The starting design is a 92-residue minibinder that lays its second and third helices against the target, a putative Se/S carrier protein-like domain-containing protein from Aerococcus.

Target sequence: MTIFLLTFKGAQAAMQGEKEFKEAGFSARLVPTPESISAACGLALRIKNTNFEDINQFFSQERRKGTGLYLIEGEGRSKQYTALDWN

Starting design: SDEERERIEEMIAILEELFAELKRLMKTGKFSKERKEYLRMLMASYESVVEYYEEDEDEYDEDEFVQFLEIFQEEVDFIMEEFRRRRRRRRR

Predicted starting complex, target first:
């Protein structure tokens, strides 16, 4: 199972992002931004059961401004977050 | 539904109590500067979501809001438990 984390510039962008991803059929949910990730907002979007290409096609280059994309590996509190070339 | 709204109100009350305790701990300087910044960011983001929900309940899925509150509470509880375990170890 491949899980991604998308970080946002602010809370409103995160909430709008959740709405848009869910409407497009992604398995997406708002979660607290992990403490290990340096971000401007305490909300992030966890996206499951997808791949980088699908996210890349859905979220155009201009919409990515102020966002970061991470690959989540592992489970529980020992999860690892790998920043992806997203911009 | 009335049941989901009542649950939401209860969870918000629990989280507000947890935040009050966190704010007290942050005043005593028991958290690192970096962790304090993270906690402030987390609380501000939580408040934005709750404010949005309270402003227009019909635009927010109540089940999704409950799940958000649950995940958020778990994160806050984890930080509180981690802090309490570290305090017990320092008592020698």
């Amino acid at each position: 199972m491949t899980i991604f984390l998308l970080t946002f510039k602010g809370a409103q962008a995160a909430m709008q992002g959740e709405k848009e991803f869910k409407e497009a059929g992604f398995s997406a949910r708002l979660v607290p931004t992990p403490e290990s990730i340096s971000a401007a907002c305490g909300l992030a979007l966890r996206i499951k059961n997808t791949n980088f290409e699908d996210i890349n096609q859905f979220f155009s280059q201009e919409r990515r401004k102020g966002t970061g994309l991470y690959l989540i590996e592992g489970e529980g509190r020992s999860k690892q977050y790998t920043a992806l070339d997203w911009n | 539904s009335d049941e989901e709204r009542e649950r939401i109100e209860e969870m918000i009350a629990i989280l507000e109590e947890l935040f009050a305790e966190l704010k007290r701990l942050m005043k005593t300087g028991k958290f690192s500067k970096e962790r304090k910044e993270y906690l402030r960011m987390l609380m501000a983001s939580y408040e934005s979501v709750v404010e949005y929900y309270e402003e227009d309940e019909d635009e927010y899925d109540e089940d999704e809001f409950v799940q958000f509150l649950e995940i958020f509470q778990e994160e806050v509880d984890f930080i509180m438990e981690e802090f309490r375990r570290r305090r017990r170890r320092r008592r020698r």

All structures and outcomes here come from a computer model and, however plausible, have not been measured.

On binder helix 2, R35 forms a salt bridge with target E35, while Y38 and S45 hydrogen-bond to the backbone of target T33 and G42, respectively. M41 covers the target's A40–G42 loop, and V49 and Y52 reach target M15. Binder L42, together with F68, I71 and F72 of helix 3, meets a nonpolar patch formed by target L30, V31, P32 and L43. At the edges, binder E64 pairs with target K22 and R29, and binder E75 with target R77.

Each trial alters the working design, the best one found up to that point.

## Trial 1: Y38K+Y60A

Y38K+Y60A is disfavored by the calculation. Binder Y38 had rested its ring against target P34 and E35 while bonding to the T33 backbone. The binder now docks differently, and K38 only grazes target Q12. Loop residue Y60 made slight contact and A60 makes none that lasts, so losing Y38 is the likelier cause.

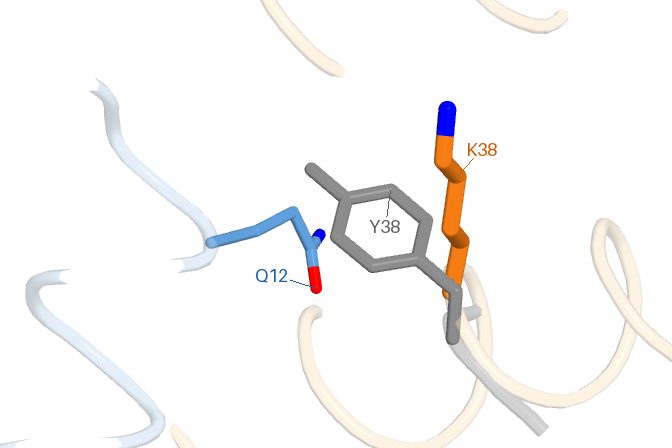
Y38K near target Q12, with the old binder overlaid on the new pose; in close-ups the old side chain is gray, the new one orange and target residues blue. The close-ups each come from a single predicted structure, whose polar contacts are dashed; the description keeps to bonds found in a majority of the models.

## Trial 2: M41N+I71A

M41N+I71A is expected to enhance affinity. On helix 2, methionine's broad contact with target A40, C41 and G42 gives way to an asparagine hydrogen bond with the A40 backbone, a natural match for an exposed loop. On helix 3, alanine gives up target R29 and V31 but keeps P32, and binder E74 gains a backbone hydrogen bond to target R77. The smaller residue may let the helix settle, though either swap could supply the gain. This becomes the working design.

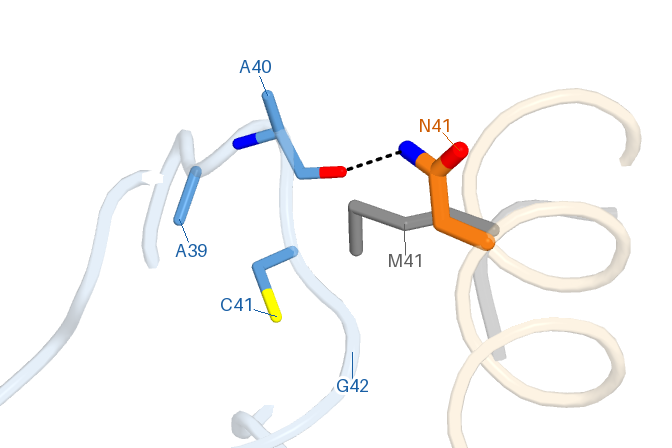
M41N beside target A39, A40, C41 and G42.

## Trial 3: L42R+F72Y

The calculation strongly disfavors L42R+F72Y. Binder L42 and F72 both lay against target P32, with F72 also reaching L43, and the variant has no reliable placement. A charge and a hydroxyl are probably costly to bury against these nonpolar side chains.

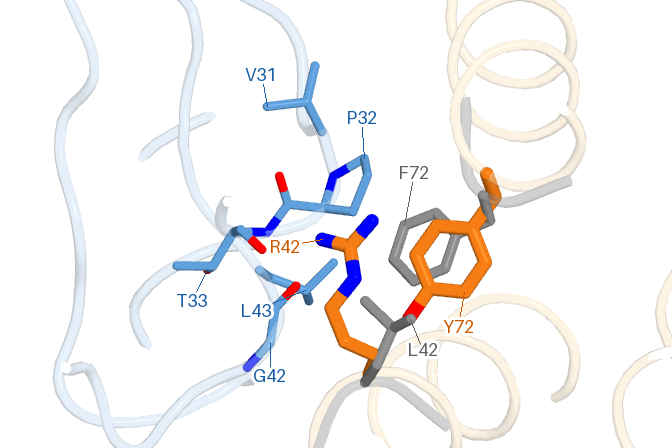
L42R and F72Y near target P32 and L43, with the variant overlaid on the earlier pose.

## Trial 4: S48P+F68L

S48P+F68L is expected to reduce affinity. The binding pose changes, and binder residue 68 trades target L43 for V31 and P32 while keeping L30. Residue 48, which skimmed target A11 and M15, now skims K22. Proline lacks the backbone NH that a helix needs, so it may distort helix 2.

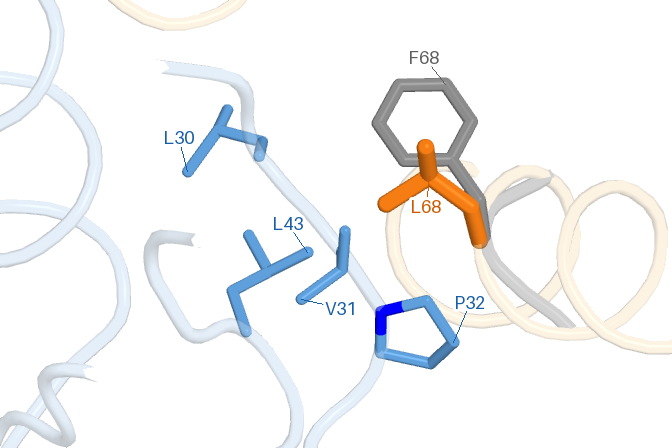
F68L among target L30, V31, P32 and L43, with the old binder overlaid on the new pose.

## Trial 5: Y60W+F78K

A large drop in affinity is expected from Y60W+F78K. Binder Y60 only brushed target M15, whereas F78 lay along target R77. The model cannot place the variant with confidence. Lysine would bring a positive charge beside that arginine, and the bulkier tryptophan may also disturb the binder's loop.

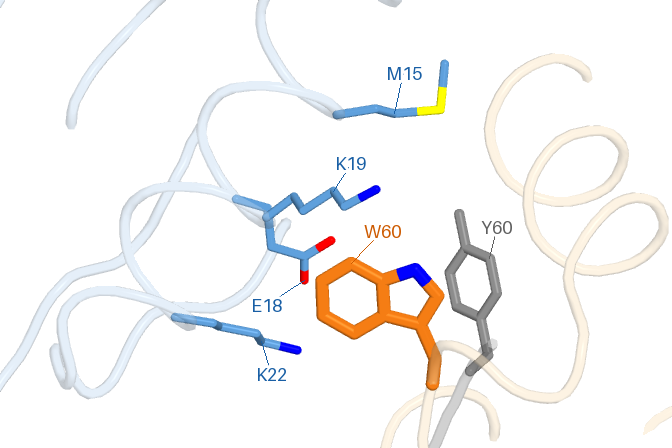
Y60W near target M15, E18, K19 and K22, with the variant overlaid on the earlier pose.

## Trial 6: E64G+F78E

E64G+F78E is disfavored by the calculation. Glycine removes the salt bridge to target K22 and tends to loosen a helix. Binder E78 might seem a good partner for target R77, yet it makes no lasting contact, and binder E74 and E75 lose their bonds to that arginine too. The F78 ring may help hold it in place.

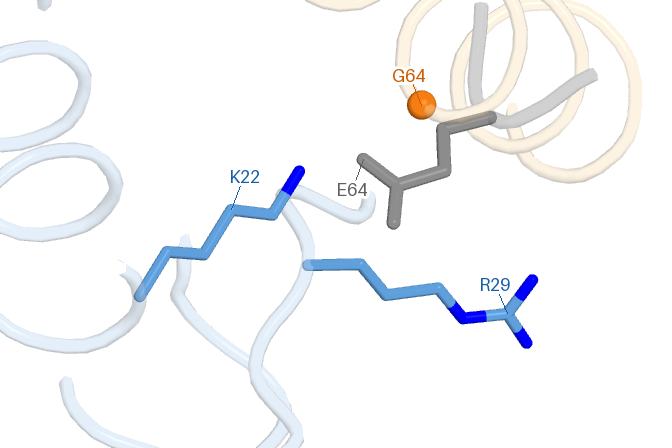
E64G beside target K22 and R29.

## Trial 7: E64D+F72I

E64D+F72I leaves expected affinity about unchanged. Aspartate keeps the salt bridge to target K22, remains near the like-charged E18 and touches R29. Isoleucine keeps target P32 but loses L43. New contacts, from binder V49 to target L30 and binder Y60 to target E18, may compensate. Both swaps preserve side-chain character, but neither is carried forward.

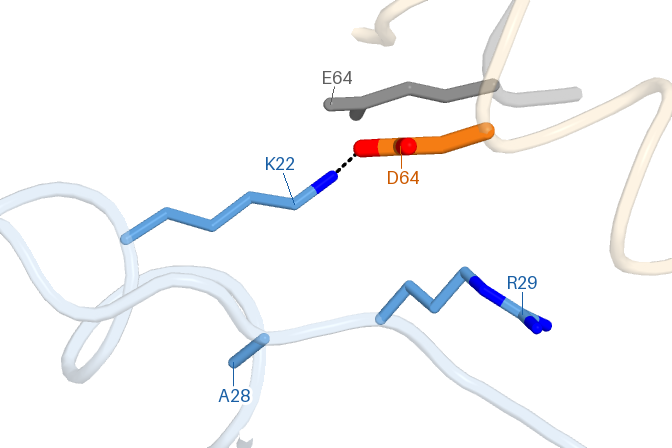
E64D beside target K22, A28 and R29.

## Trial 8: R35Y+V49Y

The calculation disfavors R35Y+V49Y. Binder Y49 keeps valine's contacts with target M15 and L43, adds L30 and hydrogen-bonds to E18. However, binder Y35 touches target E35 without the former salt bridge, and binder A71 leaves target P32. The lost charge pair, or crowding by the ring at 49, may outweigh the additions.

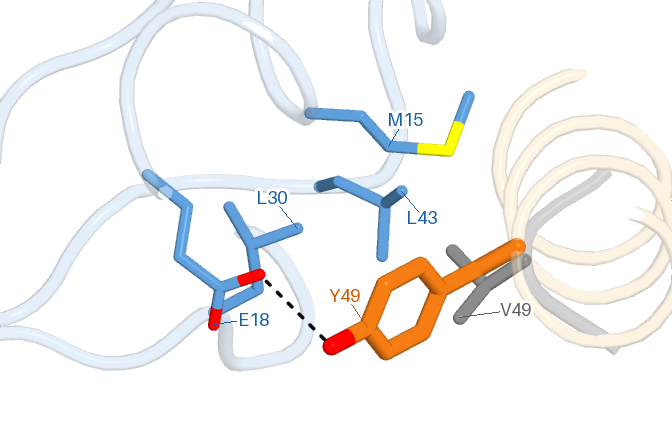
V49Y among target M15, E18, L30 and L43.

## Trial 9: V49E+E59A

V49E+E59A is expected to reduce affinity sharply. Binder V49 sat against target M15 and L43, and loop residue E59 paired with target K19. No dependable binding arrangement remains. Glutamate at 49 is the main suspect, since it would put a charge on a greasy surface near the acidic target E18.

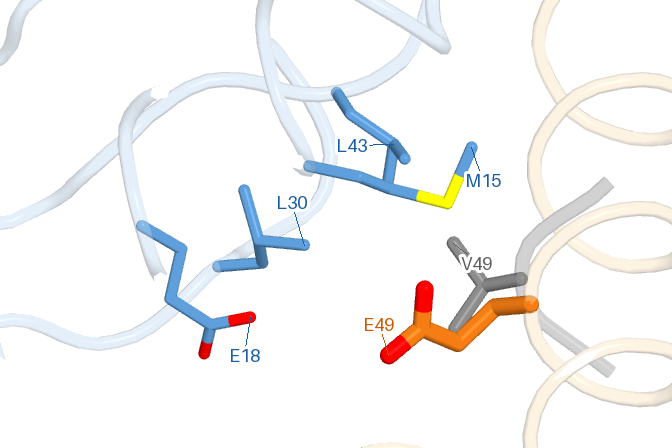
V49E among target M15, E18, L30 and L43.

## Trial 10: Q67N+F72L

The calculation is essentially indifferent to Q67N+F72L. The shorter amide still touches target R29 but no longer hydrogen-bonds to it. Leucine holds target P32 and loses L43, while binder F68 spreads onto target V31 and P32. As in trial 7, an aliphatic residue seems adequate at 72. The working design stays as it is.

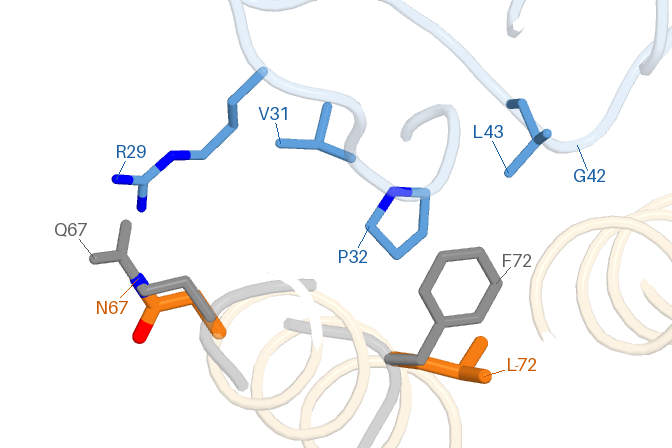
Q67N and F72L beside target R29, V31, P32, G42 and L43.

## Trial 11: Y38F+E64R

Y38F+E64R is strongly disfavored by the calculation. Without its hydroxyl, binder residue 38 loses the bond to the target T33 backbone, and it also slips off P34, keeping only E35. Binder R64 turns the attraction to target K22 into a meeting of like charges, and binder F68 leaves target L30. Either swap could account for the decline.

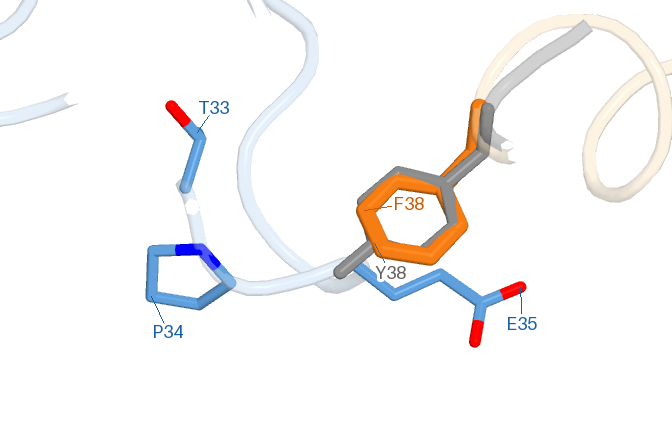
Y38F beside target T33, P34 and E35.

## Trial 12: Y38T+E59P

Affinity is expected to fall steeply with Y38T+E59P. The model finds no convincing complex. Threonine has a hydroxyl but is probably too short to reach the target's T33–E35 loop as tyrosine did. Proline removes the pairing with target K19 and may also bend the binder's loop unfavorably.

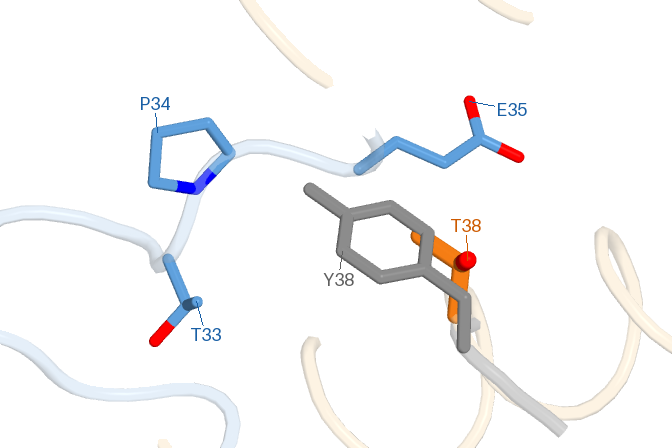
Y38T near target T33, P34 and E35, with the variant overlaid on the earlier pose.

## Trial 13: L42S+A71V

The calculation heavily disfavors L42S+A71V. Serine loses leucine's contact with target P32, while valine, like alanine, still touches it. Binder V49 also leaves target M15, and binder F72 leaves target L43. A gap at 42 could loosen the nonpolar center, and the branched valine may add strain.

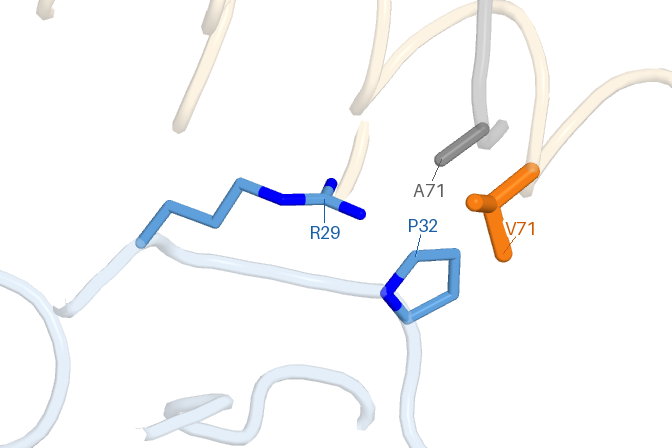
A71V beside target R29 and P32.

## Trial 14: N41M+E74Q

N41M+E74Q is expected to reduce affinity greatly. The binder had hydrogen bonds from N41 to target A40 and from E74 to target R77, and its position is now uncertain. Methionine cannot make asparagine's bond, and glutamine removes a negative charge near the arginine. Still, the starting design docked with M41, so the contacts do not fully explain so large a loss.

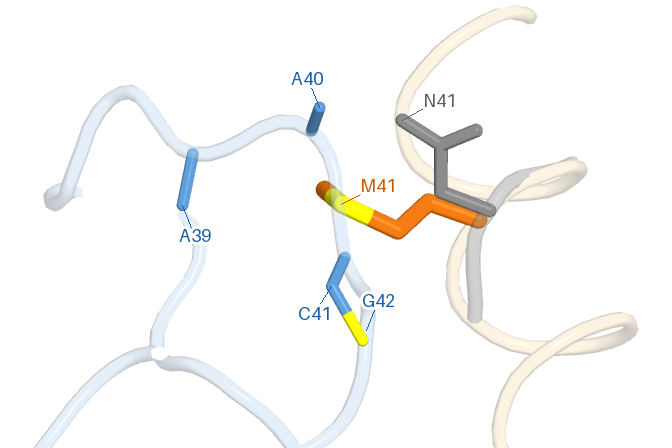
N41M near target A39, A40, C41 and G42, with the variant overlaid on the earlier pose.

## Trial 15: E59V+E74R

E59V+E74R is strongly disfavored by the calculation. The binder adopts another pose, with V59 against target R29 instead of paired with K19, and R74 only glancing off target G42. Repulsion between the new arginine and target R77 is a plausible cause.

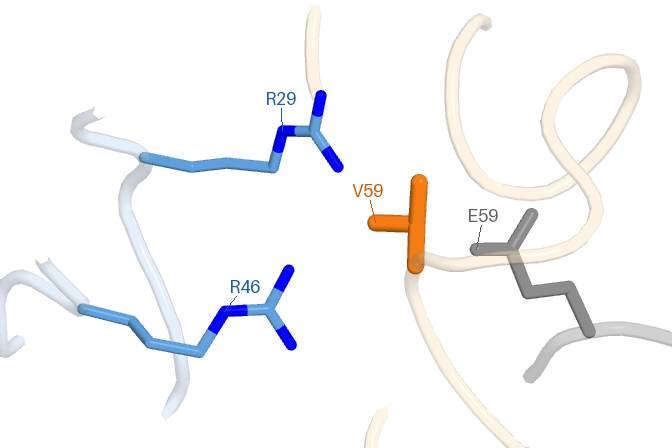
E59V near target R29 and R46, with the old binder overlaid on the new pose.

## Trial 16: F68Q+F72D

A severe loss of affinity is expected from F68Q+F72D. The binder's phenylalanines covered target L30, P32 and L43, and without them no trustworthy pose emerges. An amide and a carboxylate would have to shed water against a patch that offers them little hydrogen bonding in return.

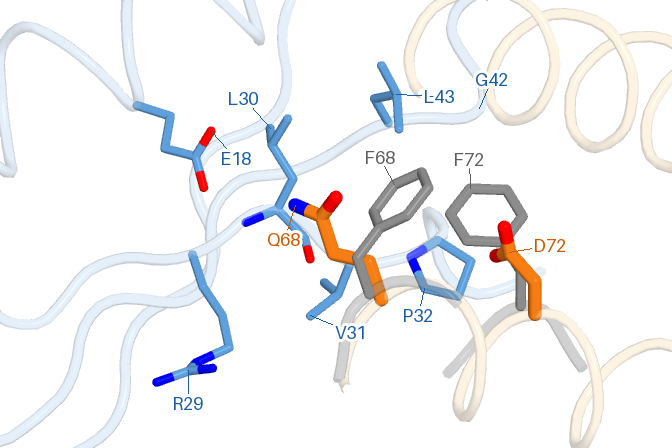
F68Q and F72D near target L30, V31, P32 and L43, with the variant overlaid on the earlier pose.

## Trial 17: R35K+Y52W

The calculation disfavors R35K+Y52W. Lysine keeps the salt bridge to target E35, and tryptophan keeps the contact with target M15. The losses lie on helix 3, where A71 leaves target P32 and E75 parts from target R77. The binder may tilt slightly, but the local contacts do not show why.

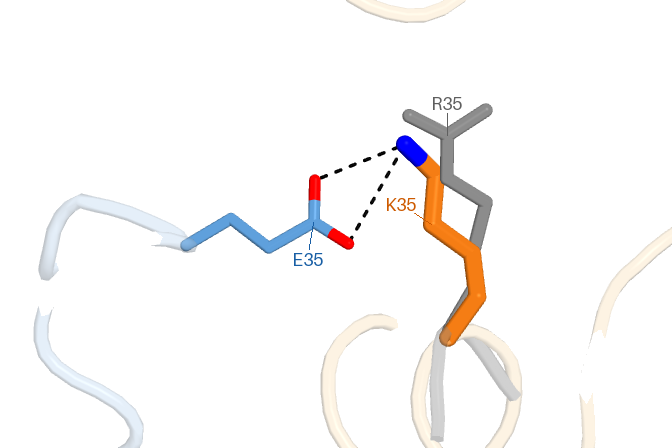
R35K beside target E35.

## Trial 18: E59S+F68L

E59S+F68L is expected to enhance affinity. Serine gives up the salt bridge to target K19 and makes no lasting contact, so that pairing appears dispensable. Binder L68 keeps target L30 and exchanges L43 for V31, while binder V49 also leaves L43. Leucine may fit the target strand better, or serine may relax the binder's loop. The result also points to proline as the likelier problem in trial 4. Both swaps are kept.

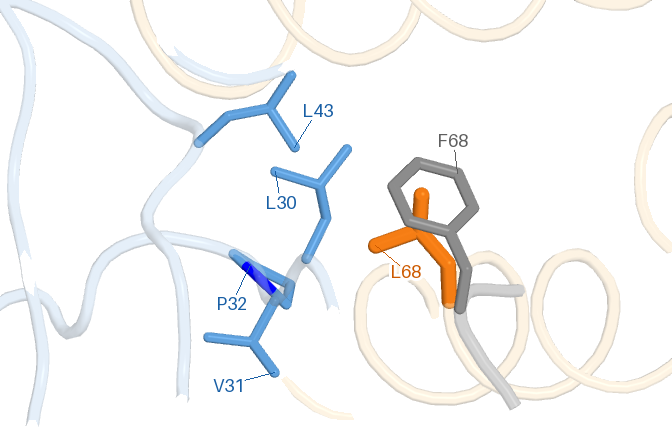
F68L among target L30, V31, P32 and L43.

## The final design

The best design overall carries M41N+E59S+F68L+I71A. The calculation strongly favors it over the start and models its interface with confidence.

Final sequence: SDEERERIEEMIAILEELFAELKRLMKTGKFSKERKEYLRNLMASYESVVEYYEEDEDSYDEDEFVQLLEAFQEEVDFIMEEFRRRRRRRRR

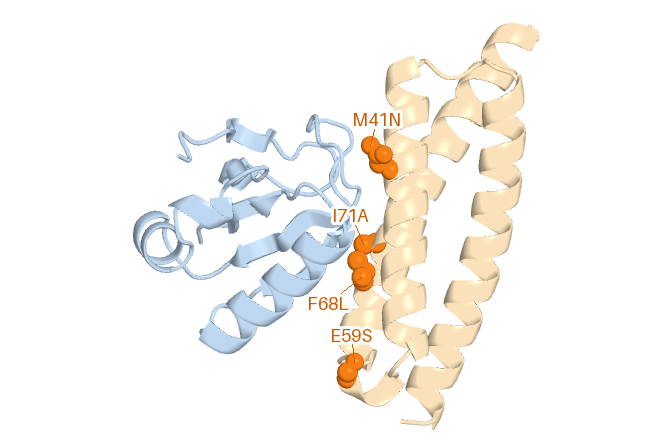
The final complex, with the target pale blue, the binder pale orange and side chains that differ from the start as orange spheres.

Because every trial pairs two swaps, preferences at single positions are inferences. The predictions favor a nonpolar center against target L30, V31, P32 and L43: leucine at binder 42 and 68, a small alanine at 71, and phenylalanine at 72, where leucine or isoleucine also seems tolerated. Binder V49 and Y52 extend this surface to target M15.

Around that center, they favor side chains that hydrogen-bond to the target's loop backbone, namely binder Y38 to T33, N41 to A40 and S45 to G42. They also favor arginine at binder 35 facing target E35, an acid at binder 64 facing target K22, and binder E74, E75 and F78 gathered around target R77.

The changes to avoid, by these predictions, are polar or charged residues in the nonpolar center, positive charges near target K22 or R77, proline within helix 2, and replacement of the tyrosine at binder 38.